Changing an antibody Fv against dihydroneopterin aldolase

The target is dihydroneopterin aldolase from a Marinimicrobia bacterium: MYKFLIKEIKIFGYHGVYQEEIKNGQNFYITISYKNILNKKSTIKLENTIDYSEVVKIVSKRFNFRRYNLMENLSKDIHSDIKNNFNVKDLSVEIKKHNPAVGNDVKYISTIYNG

The starting binder, with its heavy chain (HC) and light chain (LC) each numbered sequentially, is: VH: EVQLQQSGPELVKPGASVKMSCKASGYIFTYFYMHWVKQKPGQGLEWIGYILTDSGKTKYNEKFKGKATLTSDKSSSTAYMELSSLTSEDSAVYYCARLQQQYYWGQGTLVTVSA VL: DIVMTQSPATLSVTPGDRVSLSCRASQSIDQDLHWYRQKSHESPRLLIKYASFPESGIPSRFSGSGSGSDFTLSINSVEPEDVGVYYCQNAYDGPATFGSGTKLEIK

The predicted pose of the binder on its target:
Amino acid sequence: MYKFLIKEIKIFGYHGVYQEEIKNGQNFYITISYKNILNKKSTIKLENTIDYSEVVKIVSKRFNFRRYNLMENLSKDIHSDIKNNFNVKDLSVEIKKHNPAVGNDVKYISTIYNG
Amino acid sequence: EVQLQQSGPELVKPGASVKMSCKASGYIFTYFYMHWVKQKPGQGLEWIGYILTDSGKTKYNEKFKGKATLTSDKSSSTAYMELSSLTSEDSAVYYCARLQQQYYWGQGTLVTVSA
Amino acid sequence: DIVMTQSPATLSVTPGDRVSLSCRASQSIDQDLHWYRQKSHESPRLLIKYASFPESGIPSRFSGSGSGSDFTLSINSVEPEDVGVYYCQNAYDGPATFGSGTKLEIK
């Protein structure tokens, strides 16, 4: 059983509740991790292997679908979209944004949804 | 430079079908939805539906179910719309549009249904 | 099914007038509303994103306000080049539903 990591898919967008985020946009960094599921009854075939580029396309389509106020909902919907298209175990979706407008010296804020 | 180049005008008879195209360039076609919009002469903009250009999944305005069929060819970065069982009510300009992040409209395809 | 209702249908004005165009959504759409202007024989042009943020190159006389279900596009001094039809567009739920439009005319 292999663990897969697609680290920091960079996508520009306008997600967030702060007016500066909605006006200016920012880069978001989405990290996807999962384990493949190989059923003991299944022969290992190419069609049972997850193409990383397909995962990136799914993430990008959801990300670009509409503006989300909360990263919690965006991460949950990305998670659902991946689950609906692939048979995976331990799926994790992290959405990171840098230099958040929080008044303290914070490098980034991440929302992680594990299902 | 992003462009949405639509196919040329169509003159068709009632009861026929017509299929028009929208070729995208300057961005990653499979990362965005493609929308279609109808505009009858002298009238407003009416949303027809969208297509997820990677998976081919669609959502239609209920008014256009059974009238419009949206497809795409990701290898040529081209979206298509077919209109069936044409009547004079289908005479309009039809736009393809990318309506996320930056906003791009095709130049429109004029369909004229004439007995 | 979010329905966008625009008023008035037609607005006849003199250059220099201040005008307000109304758009109402059938449910709350937060601030996820766009305004377009369409001139004769052209594709729609995006004016205002997310209720209140002008696109680059849009004259400062255009402004947008509102949130929830009630939205306003304002032109504080109409110019002859502003003739056209103005549409609001729902951007909340994925479908790109439009209002019926407000035609701006010079009289």

All structures and binding outcomes here come from computation, not measurement.

Step 1. We begin with LC S52K, at a CDR-L2 serine with no steady hold on the target. With this change, predicted affinity rises, and the variant becomes the incumbent. The lysine only grazes target Q19, too little to explain the gain.

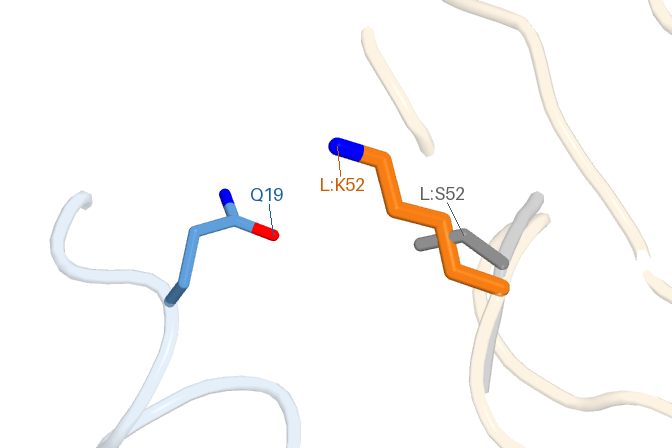
LC S52K near target Q19, with the old side chain gray, the new one orange and target residues blue. Throughout, dashed lines are the polar contacts of just the one model drawn; some don't hold up in repeat predictions, and the text doesn't count them.

Step 2. HC D54T replaces a CDR-H2 aspartate that forms salt bridges with target K57 and K61 but sits close to the like charge of target E54. Following the change, the complex shows about the same predicted binding, so the incumbent stays. Threonine simply rests against K57. Perhaps relief from repulsion offsets the lost bridges.

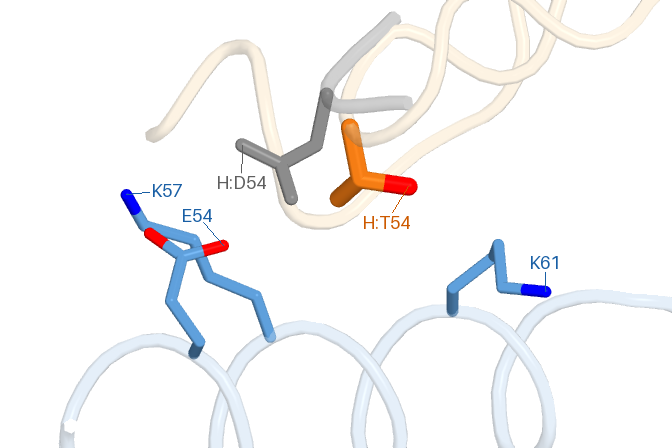
HC D54T with target E54, K57 and K61.

Step 3. Next come HC Y31T/Y33E and LC Q31G/Y50K. In CDR-H1, Y31 touches target K57, S60 and N64, and Y33 lies against K61 and F65. LC Q31 contacts target Q19 and I22, while LC Y50 meets Y14, I22 and R67. Should these changes be adopted, the target is expected to be held far more weakly, so we drop them. No reliable pose emerges. Removing three aromatic rings plausibly costs too much packing, though no single change can be blamed.

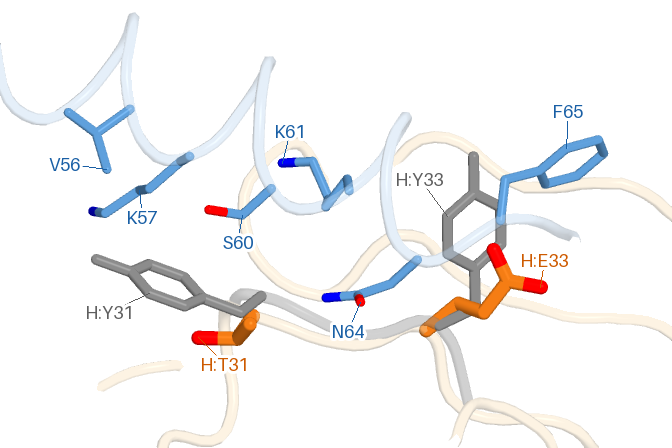
HC Y31T/Y33E laid onto the earlier pose, with target V56, K57, S60, K61, N64 and F65.

Step 4. HC Y31F and LC D32G/Y50D/F53L revisit two of those tyrosines. They also replace LC D32, the salt-bridge partner of target R67, and LC F53, which lies on target I22 and K23. If the binder takes these on, its predicted engagement is severely impaired, and the incumbent stays. Again the pose is uncertain, so we can only suspect the combined loss of a charge pair and two LC rings.

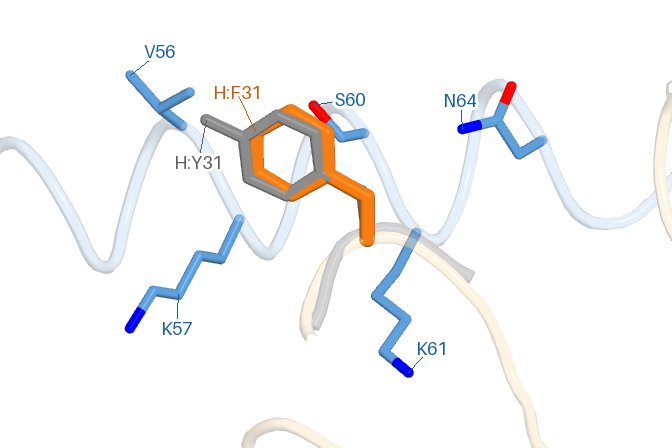
HC Y31F with target V56, K57, S60, K61 and N64.

Step 5. Now take HC F32L and LC D32Y/K49S/G94S. HC F32 rests on target N64. On the LC, D32 pairs with target R67, framework K49 hydrogen-bonds to target Y14, and G94 brushes target F65. Computed affinity falls far below the incumbent's, and we discard the variant. The leucine and LC S94 keep their predecessors' contacts, but the tyrosine lies on target R66 and LC S49 loses Y14. The pose shifts, and HC Y31 loses its contacts despite new ones from HC Y33 and Q100. The lost polar anchors may have held the binder in register.

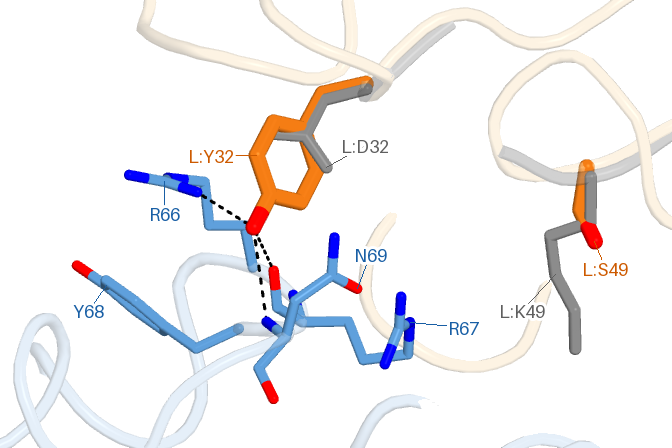
LC D32Y/K49S with target R66, R67, Y68 and N69, the old binder laid onto the new pose.

Step 6. HC F32A/Y33L/D54Y and LC G94T alter four residues that between them touch target K57, K61, N64 and F65. With this set, predicted affinity drops sharply, and the incumbent remains. The leucine and threonine meet F65 and the tyrosine meets K57, but both HC D54 salt bridges disappear. N64 loses the side chain at HC 32, along with contacts from HC Q100 and Q101. A weakened grip on this target helix is a plausible cause.

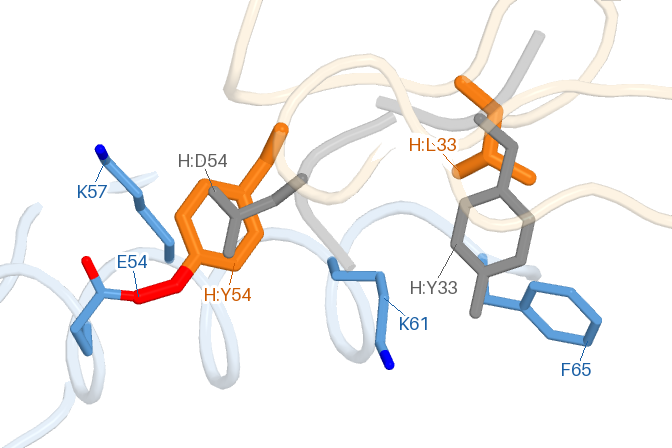
HC Y33L/D54Y with target E54, K57, K61 and F65.

Step 7. HC T30V swaps a hydroxyl for a methyl at a CDR-H1 position touching target K57. Following this change, the modelled complex shows improved binding, and we carry it forward. Valine still meets K57, perhaps suiting the lysine's hydrocarbon stem better. Target K61 trades its salt bridge with HC D54 for hydrogen bonds to HC T53 and the valine's backbone.

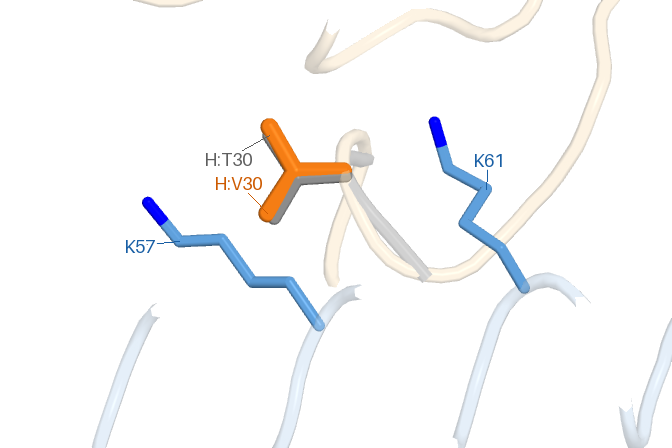
HC T30V with target K57 and K61.

Step 8. HC S55T adds a methyl to a CDR-H2 serine with no lasting target contact. Should it be adopted, the target is predicted to be held about equally tightly, so we keep serine. Threonine makes no steady contact either, which fits the tie.

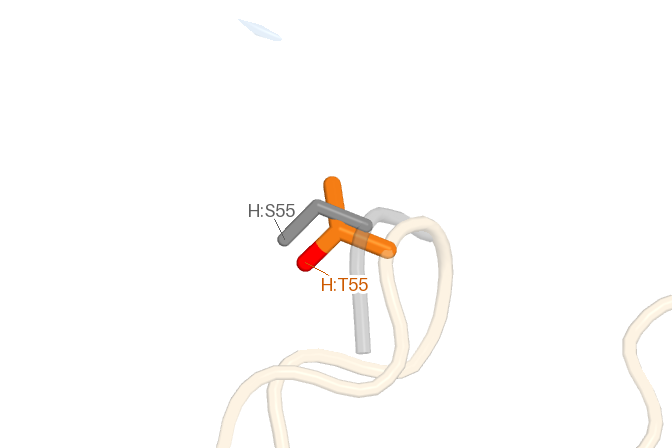
HC S55T, with no target residue close enough to draw.

Step 9. Consider HC L52D/T53P/Q100R/Y103F. In CDR-H2, L52 grazes target K61 and T53 hydrogen-bonds to it. In CDR-H3, Q100 lies against target N64 and bonds to its backbone, while Y103 has no steady contact. If the binder takes on all four, its predicted engagement is enhanced, and we have a new incumbent. HC D52 and D54 now both form salt bridges with K61, which loses its hydrogen bonds to HC 30 and 53. The arginine lies along target F65 and R66, and HC Q101 switches from N64 to the backbone of target Y14. The proline and phenylalanine make no steady contact. Two acids around one lysine may help, but the credit belongs to the set.

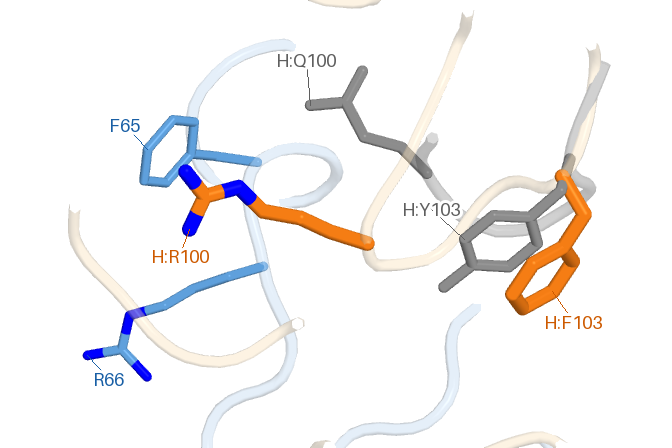
HC Q100R/Y103F with target F65 and R66, the old binder laid onto the new pose.

Step 10. HC Y33W/D52H and LC D32P/D93E change the ring on target K61 and F65, plus the aspartates paired with target K61, R67 and R66, respectively. Predicted affinity is far lower than the incumbent's, so none is kept. Tryptophan adds contact with target N64, and glutamate preserves the R66 bridge. But histidine merely touches K61, HC D54 lets go of it, and proline leaves R67. The lost charge pairs probably outweigh the extra packing.

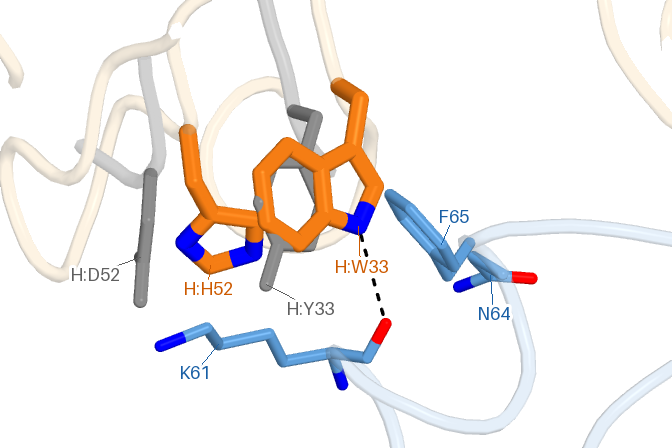
HC Y33W/D52H with target K61, N64 and F65.

Step 11. HC Y33R alone replaces the ring that lies on target K61 and F65. With this change, computed affinity falls, and tyrosine stays. Arginine retains only F65, while HC D52, R100 and Q101 each lose a contact. A flexible positive side chain may be a poor fit beside the target's lysine.

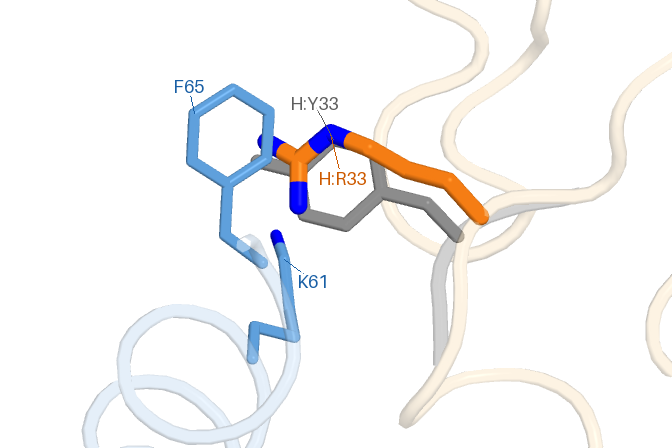
HC Y33R with target K61 and F65.

Step 12. HC Y33F removes just the hydroxyl from that same tyrosine on target K61 and F65. Following the change, predicted binding is essentially unchanged, and the incumbent stands. Phenylalanine also retains only F65. So the K61 contact seems dispensable, and arginine's problem was more likely its charge or lack of a ring.

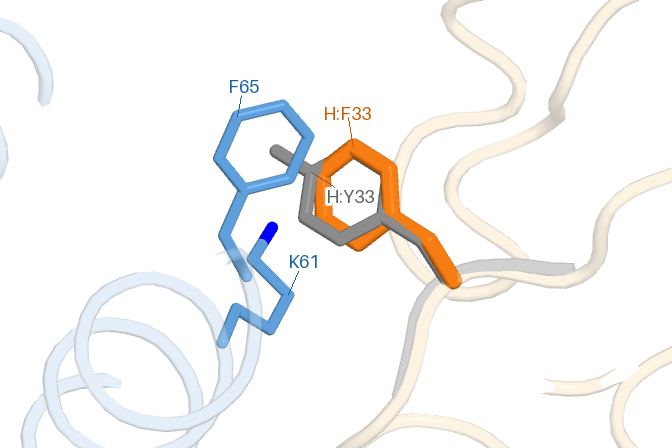
HC Y33F with target K61 and F65.

Step 13. LC D93P replaces the CDR-L3 aspartate that forms a salt bridge with target R66. Should it be adopted, the target is expected to be held more weakly, so we keep aspartate. Proline touches R66 but cannot pair with its charge. Hydrogen bonds from HC Q101, LC D30 and LC Q31 also vanish, suggesting a wider disturbance.

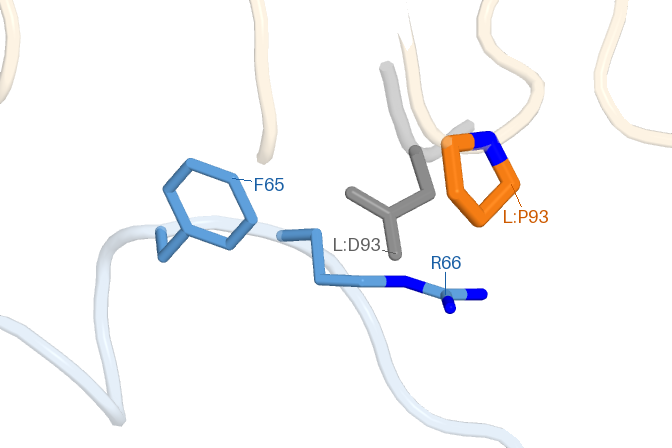
LC D93P with target F65 and R66.

Step 14. HC F32Q puts an amide in place of the ring against target N64. If the binder takes it on, predicted engagement is impaired, and phenylalanine stays. Glutamine still touches N64, but HC R100 and Q101 lose contacts with target R66. The ring may help support CDR-H3.

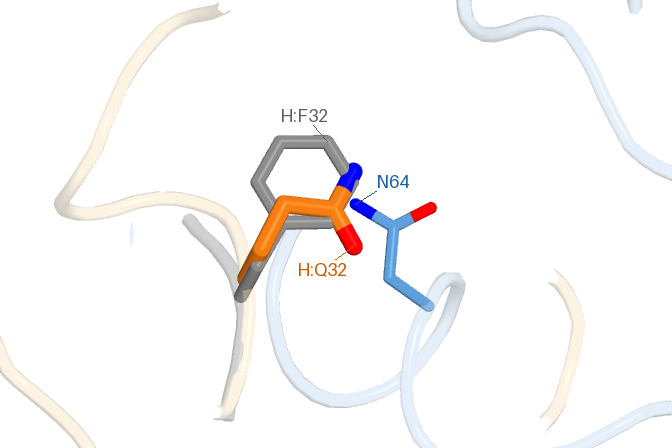
HC F32Q with target N64.

Step 15. HC S55E adds an acid where serine now just brushes target K61. Computed affinity roughly matches the incumbent's, and we leave the change out. Glutamate only skims target K61 and N85 and forms no salt bridge, consistent with a peripheral position.

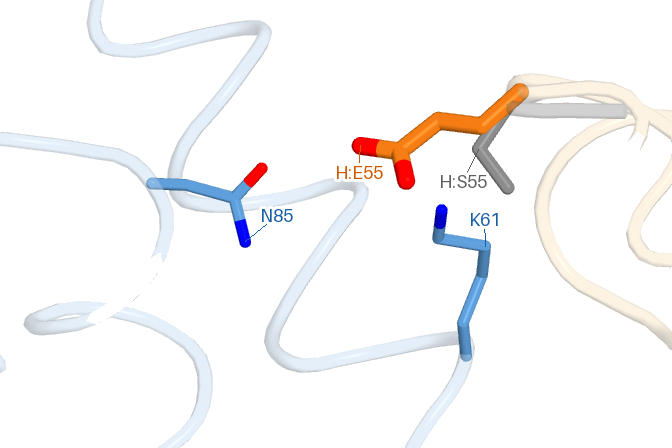
HC S55E with target K61 and N85.

The best design overall comes from step 9 and carries LC S52K and HC T30V/L52D/T53P/Q100R/Y103F. It has a confidently modelled interface and is predicted to bind far better than the start. Its sequence is: VH: EVQLQQSGPELVKPGASVKMSCKASGYIFVYFYMHWVKQKPGQGLEWIGYIDPDSGKTKYNEKFKGKATLTSDKSSSTAYMELSSLTSEDSAVYYCARLRQQFYWGQGTLVTVSA VL: DIVMTQSPATLSVTPGDRVSLSCRASQSIDQDLHWYRQKSHESPRLLIKYAKFPESGIPSRFSGSGSGSDFTLSINSVEPEDVGVYYCQNAYDGPATFGSGTKLEIK

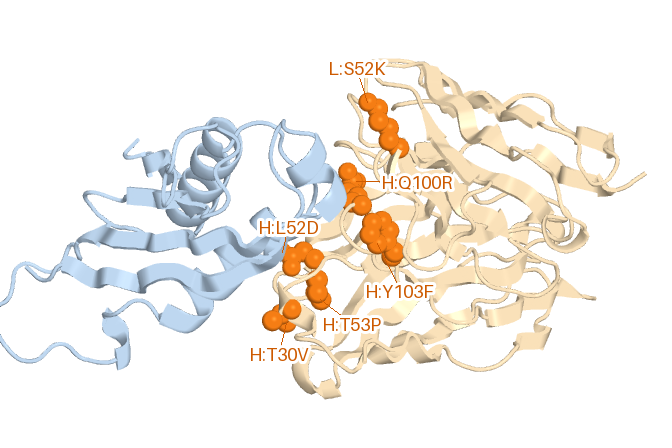
The final complex, with the target pale blue, the binder pale orange and side chains that differ from the start as orange spheres.

So what does this target want? The predictions favor acids facing its basic residues: LC D93 at R66, LC D32 at R67, and HC D52 at K61. Of these, only D93 is tested alone. HC D54 also pairs with target K57 and K61, though threonine did about as well earlier on.

Along the target helix from K57 to F65, they favor valine at HC 30, phenylalanine at HC 32, and tyrosine or phenylalanine at HC 33. HC R100 and Q101 cover the adjoining R66 region. HC Y31 on that helix, and LC Y50 and F53 around target I22, appear worth keeping, though they change only in groups. Lysine is favored at LC 52 for unclear reasons, while HC 55 tolerates both alternatives tried.

The predictions argue against arginine at HC 33, glutamine at HC 32, proline at LC 93, and stripping several rings or salt bridges at once.